# Fitting a minibinder to a haloacid dehalogenase

The binder covers a surface near the C-terminus of a haloacid dehalogenase from Pseudoalteromonas, made up of the edge of a β-sheet, the loop leading into it and the final helix.

Target sequence: MSLLAIYFDLDGTLVDSEHLHAVSWNKVLTEYGLSFSEDEFCQQYAGKPTLEAAKTIVSEHGLEITPSALANLKHVVFSDISKNQLPELLPGAKDLLTWCKKQGLKLALVTGSAKAEATAILSGHNLTPFFDVIYTRDDVELPKPHPEPYQLAIAQFALTAESGLAIEDTVAGSTSAKAAGLFTVVVPNKYTMSSDFSHVDLRCKDLTAVKALIASKL

The starting minibinder, 91 residues long: DDPFAEEIGVFEYPPRPNGYSVRLTENAIRLYDKKDNLLKRFKKDPGNKDSSVEWIKKKAKTLVESEEELSDFTPEELAPVKQLLILIFFR

In silico complex, binder last:
Amino acid sequence: MSLLAIYFDLDGTLVDSEHLHAVSWNKVLTEYGLSFSEDEFCQQYAGKPTLEAAKTIVSEHGLEITPSALANLKHVVFSDISKNQLPELLPGAKDLLTWCKKQGLKLALVTGSAKAEATAILSGHNLTPFFDVIYTRDDVELPKPHPEPYQLAIAQFALTAESGLAIEDTVAGSTSAKAAGLFTVVVPNKYTMSSDFSHVDLRCKDLTAVKALIASKL
Amino acid sequence: DDPFAEEIGVFEYPPRPNGYSVRLTENAIRLYDKKDNLLKRFKKDPGNKDSSVEWIKKKAKTLVESEEELSDFTPEELAPVKQLLILIFFR
């Protein structure tokens, strides 16, 4: 009985950011005569790093632009849109963060998003003060599913993995947390609910269930 | 026990579609099989003054430690249900 820290994923776990990613991609790709529904885009590219998606898009559609340049255009558009269209919090996200702080738990954010994107979301929702530690894609050499992002957060707290719990929504993110030795729960969303999470410890329906789980361990 | 009571915790094992589930309400622990059939439910007595969390923890402990109230489960049902209760309450 020694739960001391909670390690949160951002995209698809605390915020419904996949919509904004899809809108940003479509805005960039319209200049190349391409358009996708949000469902089509998220089914194919949700959870992929921007550069990886860009490589696939350039290759599949024969675009006259490098994947790196396409990824940069998407980042610029995402940043511009997010100034005026903040992705919504998932139900229970702020209540969970607030409650965890009241319990004296250490809170980390461990996101595969770039620093600029994560910062825009966190500042827009006034979430930054909840986190004692924030690790973004820019802070690591080896991204999820590699354990490094979570290992850095654990080390920063000077804790062992045994005292922590991770909350994820994807196979890649939950694989990363499990490889770091964390008790890992998944809260799947509409794009990941059919994924194989046999490697994680527990599947929760929503963040309300996560709060109940954490309460049961205190 | 109100079958329409709000579920405040839904947990599945194995952690893939169509696992066994433990579903918590304010005043009940409900155990379901892979096809969402109710296997068993345990209700908090209306006169019990424990909070929902206190009661749920005490009840789960009893279920894991004694297994008497789960004695009518098949081995196929008992293993994943017990594992769920352990993962939720006794990690």
């Amino acid at each position: 009985m020694s739960l001391l820290a909670i390690y949160f994923d951002l995209d698809g776990t605390l915020v419904d950011s996949e919509h904004l990613h899809a809108v940003s991609w479509n805005k960039v790709l319209t200049e190349y005569g391409l358009s996708f529904s949000e469902d089509e885009f998220c089914q194919q590219y949700a959870g992929k790093p921007t550069l990886e998606a860009a490589k696939t898009i350039v290759s599949e559609h024969g675009l006259e632009i490098t994947p790196s340049a396409l990824a940069n255009l998407k980042h610029v558009v995402f940043s511009d849109i997010s100034k005026n269209q903040l992705p919504e919090l998932l139900p229970g996200a702020k209540d969970l963060l607030t409650w965890c702080k009241k319990q004296g738990l250490k809170l980390a954010l461990v996101t595969g998003s770039a620093k600029a994107e994560a910062t825009a979301i966190l500042s827009g929702h006034n979430l930054t003060p909840f986190f004692d530690v924030i690790y973004t894609r820019d802070d690591v050499e080896l991204p999820k599913p590699h354990p490094e992002p979570y290992q850095l957060a654990i080390a920063q707290f000077a804790l062992t993995a045994e005292s922590g719990l991770a909350i994820e929504d994807t196979v890649a993110g939950s694989t990363s947390a499990k490889a770091a030795g964390l008790f890992t729960v998944v809260v799947p969303n509409k794009y990941t609910m059919s994924s194989d999470f046999s490697h994680v410890d527990l599947r929760c329906k929503d963040l309300t269930a996560v709060k109940a789980l954490i309460a049961s361990k205190l | 026990d109100d079958p329409f009571a709000e579920e405040i915790g839904v947990f599945e094992y194995p952690p893939r579609p169509n696992g066994y589930s433990v579903r918590l309400t304010e005043n009940a622990i409900r155990l379901y099989d892979k096809k969402d059939n109710l296997l068993k439910r345990f209700k908090k007595d209306p006169g019990n003054k424990d909070s929902s969390v206190e009661w749920i923890k005490k009840k789960a402990k009893t279920l894991v430690e004694s297994e008497e109230e789960l004695s009518d489960f098949t081995p196929e049902e008992l293993a994943p249900v017990k594992q769920l209760l352990i993962l939720i309450f006794f990690r």

All structures and outcomes here are computed rather than measured, with each swap judged by how a structure prediction model rates the interface. Every mutant is built on and compared with the current lead, which at first is the starting design. Swaps are always in the binder, and residues numbered above 91 belong to the target.

## 1. What do Ile8→Tyr, Val10→Leu, Phe11→Tyr and Arg91→Ile do together?

By the model, this mutant is far less likely to bind. In the current lead, Phe11 nestles against the target's Leu202, Cys204, Ala209 and Leu213, while Val10 pairs its backbone with Lys205. Ile8 grazes the target helix, and Arg91 rests on Phe183.

The mutant cannot be placed reliably, so its contacts are unknown. A tyrosine hydroxyl may be unwelcome in the nonpolar patch around position 11, but any of the four swaps could be responsible.

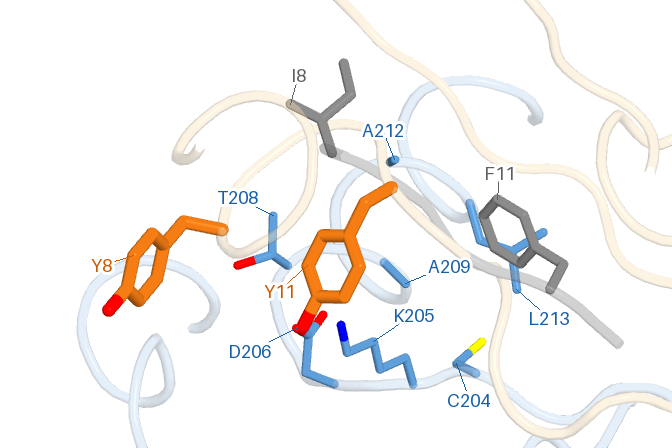
Phe11→Tyr and Ile8→Tyr are overlaid on the earlier pose near target Cys204, Ala209, Ala212 and Leu213, with old side chains gray, new ones orange and target residues blue. Dashes in these pictures mark polar contacts in a single prediction; the discussion ignores those that don't recur across predictions.

## 2. How does Arg16→Leu fare?

Binding becomes much less likely in the prediction. Arg16 sits in a binder loop and only brushes the target's Ser198 and Arg203, yet with leucine no dependable complex emerges. Such light contacts do not explain the drop, though a greasy side chain may suit these polar surroundings poorly.

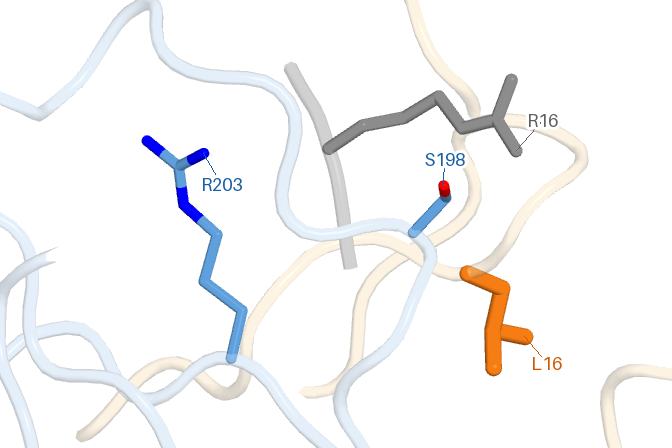
Arg16→Leu is overlaid on the earlier pose beside target Ser198 and Arg203.

## 3. What comes of Gly19→Ala?

The modelled chance of binding stays about the same. Neither residue keeps up a contact with the target from this loop position. Nearby, the binder's Pro15 stops touching Leu202, apparently at little cost, and the swap is not kept.

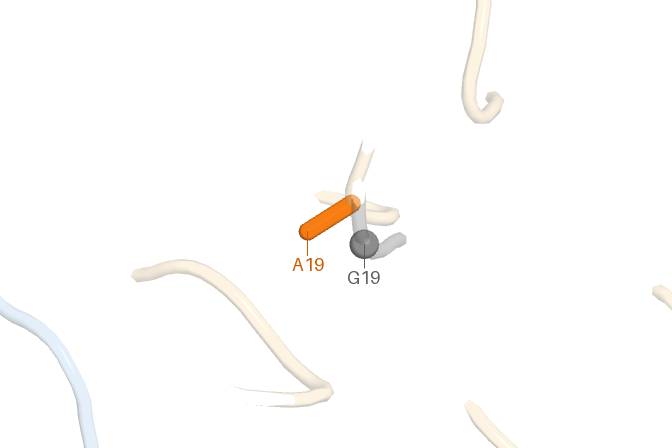
Gly19→Ala is shown with no target residue near enough to draw.

## 4. What happens with Phe11→Trp, Glu12→Tyr, Tyr13→Asn and Pro17→Asn?

The model finds this combination far less likely to bind. Before the swaps, Glu12 holds the target's Arg203 through both a backbone hydrogen bond and a salt bridge. Phe11 occupies the nonpolar patch, Tyr13 skims Asp201 and Pro17 leans on Ser194.

Afterward, the binder's position is uncertain. Tyrosine lacks the charge for that salt bridge and tryptophan may be too bulky, but their separate effects cannot be told apart.

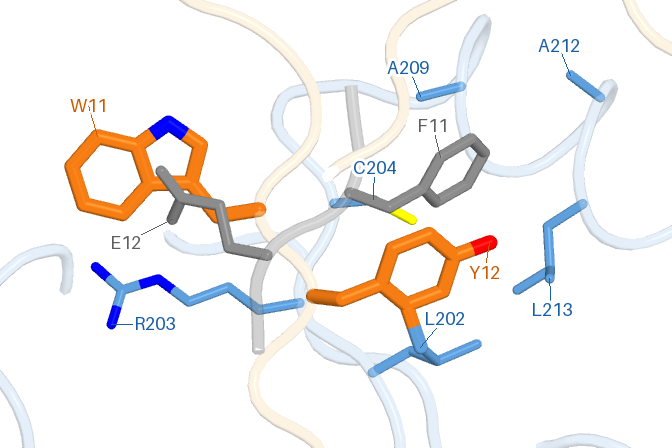
Phe11→Trp and Glu12→Tyr appear with target Leu202, Arg203, Cys204, Ala209, Ala212 and Leu213.

## 5. Where does Arg16→Asp leave the design?

It is about as likely to bind as before, by the model, so the current lead stands. Aspartate keeps a faint contact with the target's Arg203 and gives up the one with Ser198. Since reversing the charge is tolerated and leucine is not, polarity seems to matter more here than the sign of the charge.

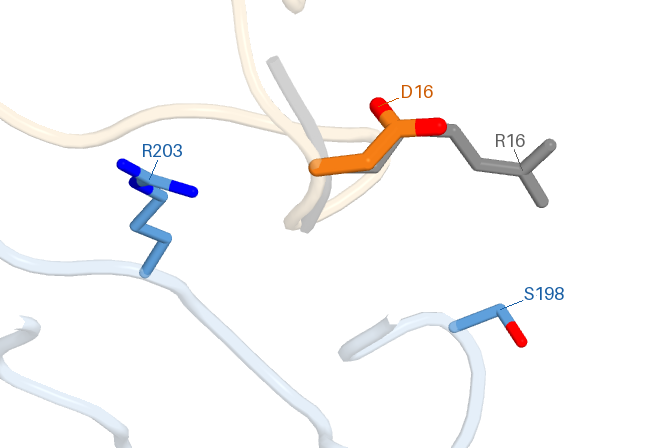
Arg16→Asp is shown beside target Ser198 and Arg203.

## 6. What is the effect of Pro15→Ile?

The predicted likelihood of binding falls sharply. Pro15 tucks against the target's Phe197, Ser198, Val200, Leu202 and Arg203, whereas the isoleucine mutant has no trustworthy placement. Proline's compact ring probably both fits this hollow and stiffens the binder loop, which a branched side chain would do less well.

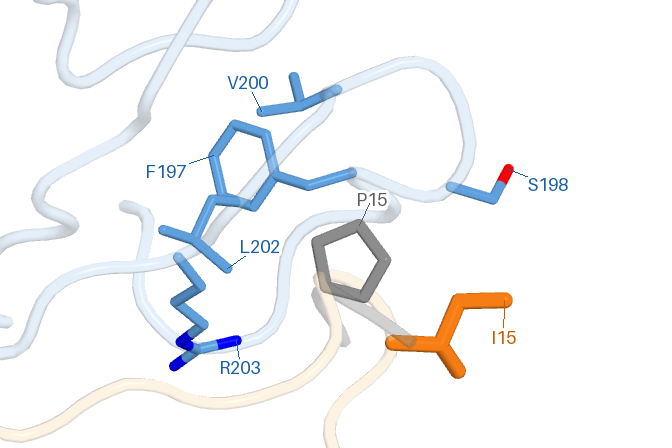
Pro15→Ile is drawn among target Phe197, Ser198, Val200, Leu202 and Arg203.

## 7. How does the design respond to Arg16→Asn?

This mutant is more likely to bind, according to the model, and becomes the current lead. Where arginine only brushes the surface, asparagine lies against the target's Ser198 and hydrogen-bonds to the backbone of Phe197 and Ser198. Its short amide seems well matched to the exposed peptide groups of this loop.

Elsewhere, the backbone of the binder's Pro15 gains a hydrogen bond to Arg203, and Arg91 comes near the target's similarly charged Lys178.

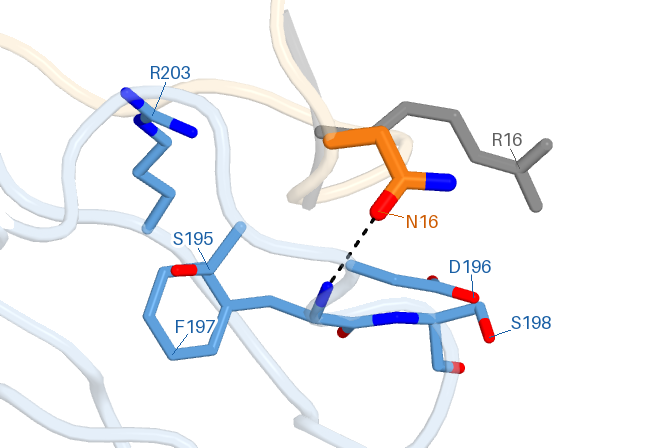
Arg16→Asn appears with target Ser195, Asp196, Phe197, Ser198 and Arg203.

## 8. What follows from Asn16→Arg, Gly19→Ala, Ile56→Glu and Pro80→Phe?

The model rates binding as far more likely, and all four swaps pass into the current lead. The restored Arg16 trades asparagine's hydrogen bonds for glancing contacts with the target's Ser195, Asp196, Ser198 and Arg203. Loop position 19 and helix positions 56 and 80 have no lasting target contact before or after.

The binder's Pro15 now bonds backbone to backbone with Phe197 and drops its hydrogen bond to Arg203. Lys57 gains a hydrogen bond to the backbone of Ser216, and Arg91 is no longer close to Lys178. The swaps may act indirectly, by adjusting the binder's shape or seating, but no single one can be credited.

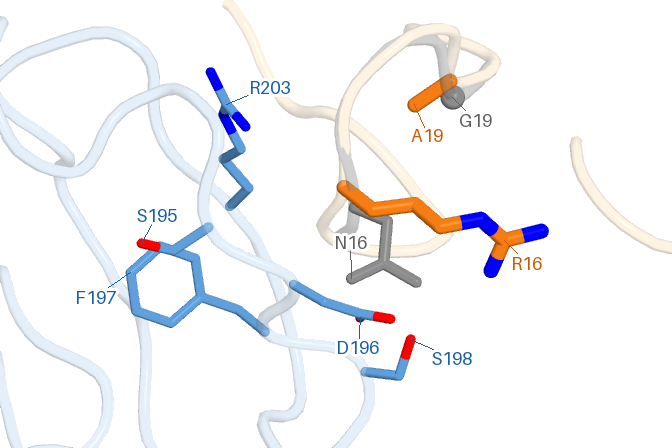
Asn16→Arg and Gly19→Ala are shown with target Ser195, Asp196, Phe197, Ser198 and Arg203.

## 9. What does Phe89→Leu do?

It leaves the design much less likely to bind in the model. Phe89, on the binder's second helix, presses against the target's Ser216, and with leucine no convincing arrangement is found. That contact alone hardly accounts for the loss, so the broad ring may also brace the binder's own fold.

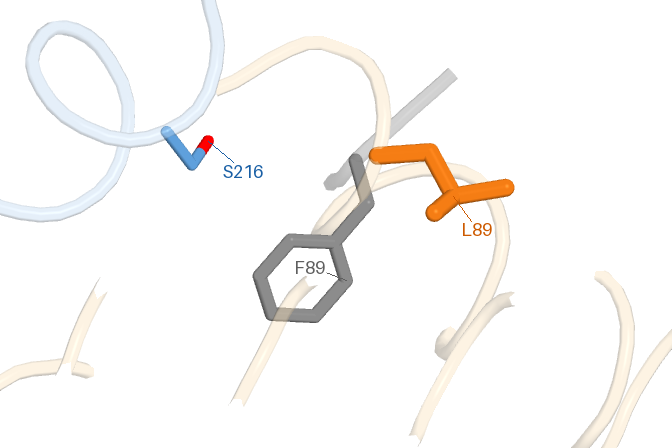
Phe89→Leu is overlaid on the earlier pose next to target Ser216.

## 10. How does Val10→Ile turn out?

Binding is predicted to be less likely. Like valine, isoleucine lies against the target's Lys205 and shares a backbone hydrogen bond with it, and the neighboring Phe11 even adds a contact with Ala212. Both side chains are β-branched and suit a strand, and the contacts leave the decline unexplained.

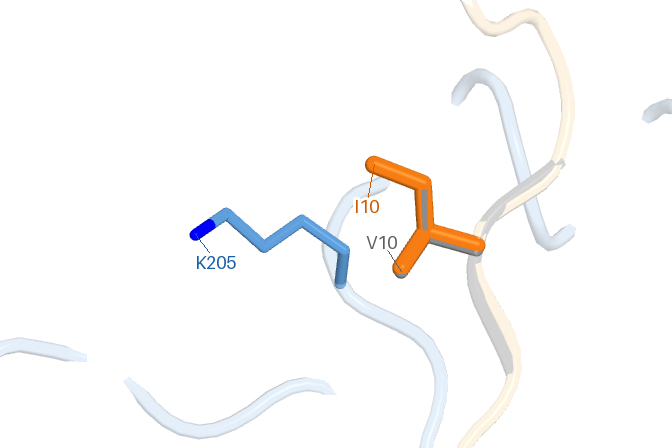
Val10→Ile is drawn beside target Lys205.

## 11. What results from Gly9→Tyr?

The computed prospect of binding drops steeply. Gly9, in the binder's first strand, lies just within reach of the target's Ala209 and Ala212, while tyrosine sits firmly against both and against Thr208. However, Pro17 loses its packing with Ser194, as does Lys57 with Ser216. The large ring may act as a wedge, making local contacts while shifting the rest of the binder.

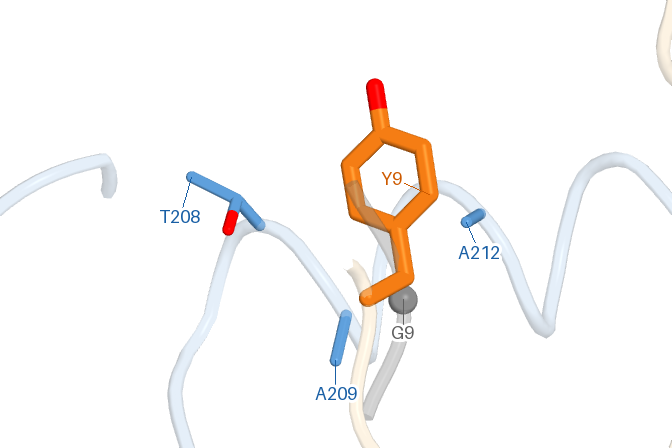
Gly9→Tyr appears with target Thr208, Ala209 and Ala212.

## 12. How does Phe73→Leu compare?

The model sees essentially no change in the chance of binding, and the current lead stays. Neither side chain steadily engages the target from this binder loop, which probably explains why one nonpolar residue can stand in for the other.

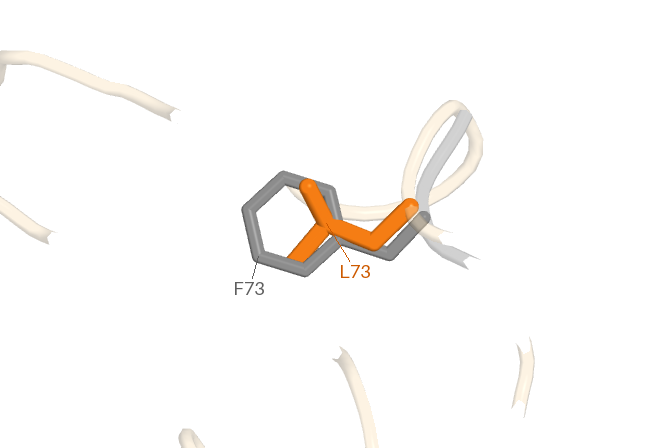
Phe73→Leu is shown with no target residue in drawing range.

## 13. What happens with Leu87→Phe?

The mutant is less likely to bind, by the model. Leu87, on the binder's second helix, fits against the target's Phe183, Asp201 and Leu202, and its backbone hydrogen-bonds to Lys217. Phenylalanine keeps all of these except Leu202, suggesting that a flat, rigid ring follows this surface less closely than leucine does.

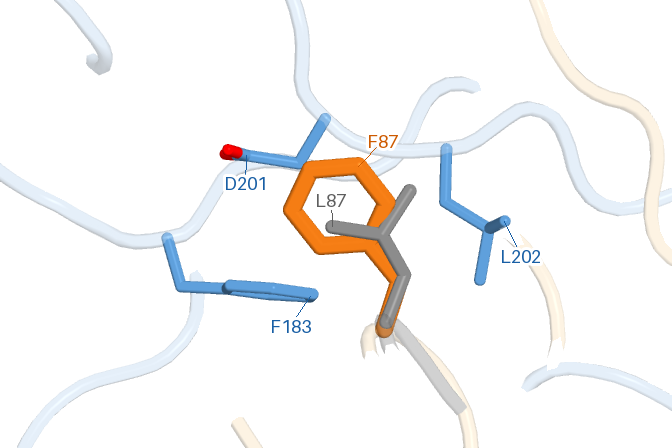
Leu87→Phe is drawn with target Phe183, Asp201 and Leu202.

## 14. What comes of Phe4→Asp?

The predicted odds of binding hold roughly level, and the swap is not carried forward. Position 4 lies in the binder's opening loop, where neither residue has a persistent target contact. That is probably why even a change from aromatic to acidic matters little.

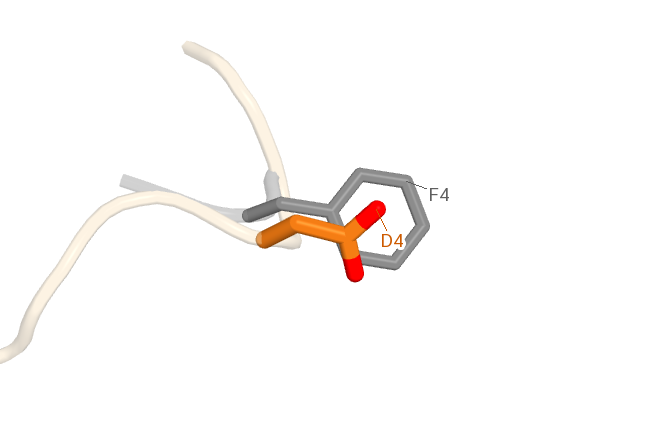
Phe4→Asp appears without any target residue close enough to show.

## 15. How do Val10→Glu, Glu12→Lys, Pro15→Leu and Lys57→Ile fare?

Together they make binding far less likely in the model. In the current lead, Val10 and Glu12 pair with the target's Lys205 and Arg203, Pro15 sits against Phe197 and its neighbors, and Lys57 hydrogen-bonds to the backbone of Ser216 and Leu218.

The mutant settles into no reliable pose. Lysine at position 12 would face the positive Arg203, leucine lacks proline's ring, and isoleucine's side chain cannot donate hydrogen bonds. Each is a plausible cause, but none is tested alone.

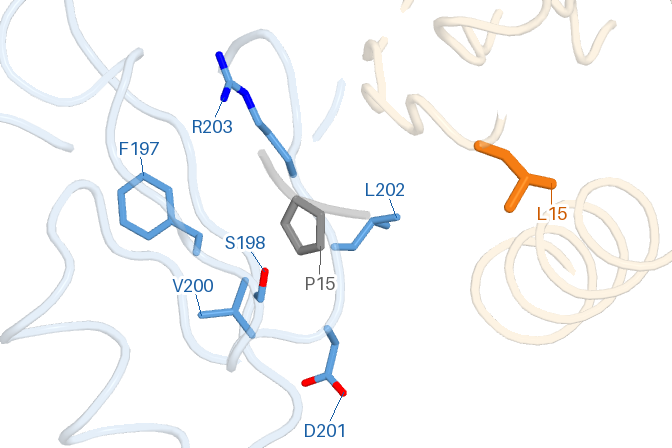
Pro15→Leu is shown among target Phe197, Ser198, Val200, Asp201, Leu202 and Arg203.

## Which design comes out on top?

Mutant 8 is the best overall and is predicted to be far more likely to bind than the starting design. Because position 16 returns to arginine, its net swaps are Gly19→Ala, Ile56→Glu and Pro80→Phe.

Final sequence: DDPFAEEIGVFEYPPRPNAYSVRLTENAIRLYDKKDNLLKRFKKDPGNKDSSVEWEKKKAKTLVESEEELSDFTPEELAFVKQLLILIFFR

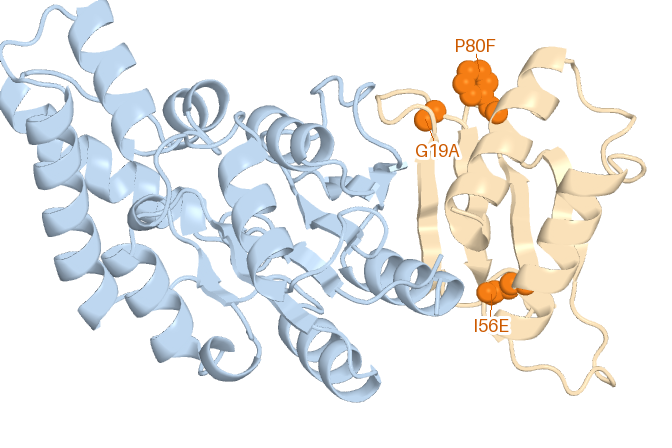
The whole final complex has the target in pale blue and the binder in pale orange, with orange spheres marking side chains that differ from the start.

## What does this target want from a binder?

The predictions favor a binder strand paired with the target's sheet edge. It has valine at position 10 beside Lys205, phenylalanine at 11 in the patch around Leu202 and Leu213, and an acidic residue at 12 facing Arg203, although positions 11 and 12 are only varied alongside others. In the following loop, they favor proline at 15 against Phe197 and a polar residue at 16, with Pro17 resting on Ser194.

Around the target's last helix, the modelled interface uses nonpolar Val53 and Ile88, the amino group of Lys57 and the ring of Phe89. Leu87 covers Phe183 and Leu202, and Arg91 forms a salt bridge with Asp201.

The predictions argue against a bulky ring at position 9, isoleucine at 10 or 15, leucine at 16 or 89, and phenylalanine at 87. Extra contacts do not reliably raise the modelled chance of binding, and positions away from the interface deserve attention too, since the best design differs from the start only there.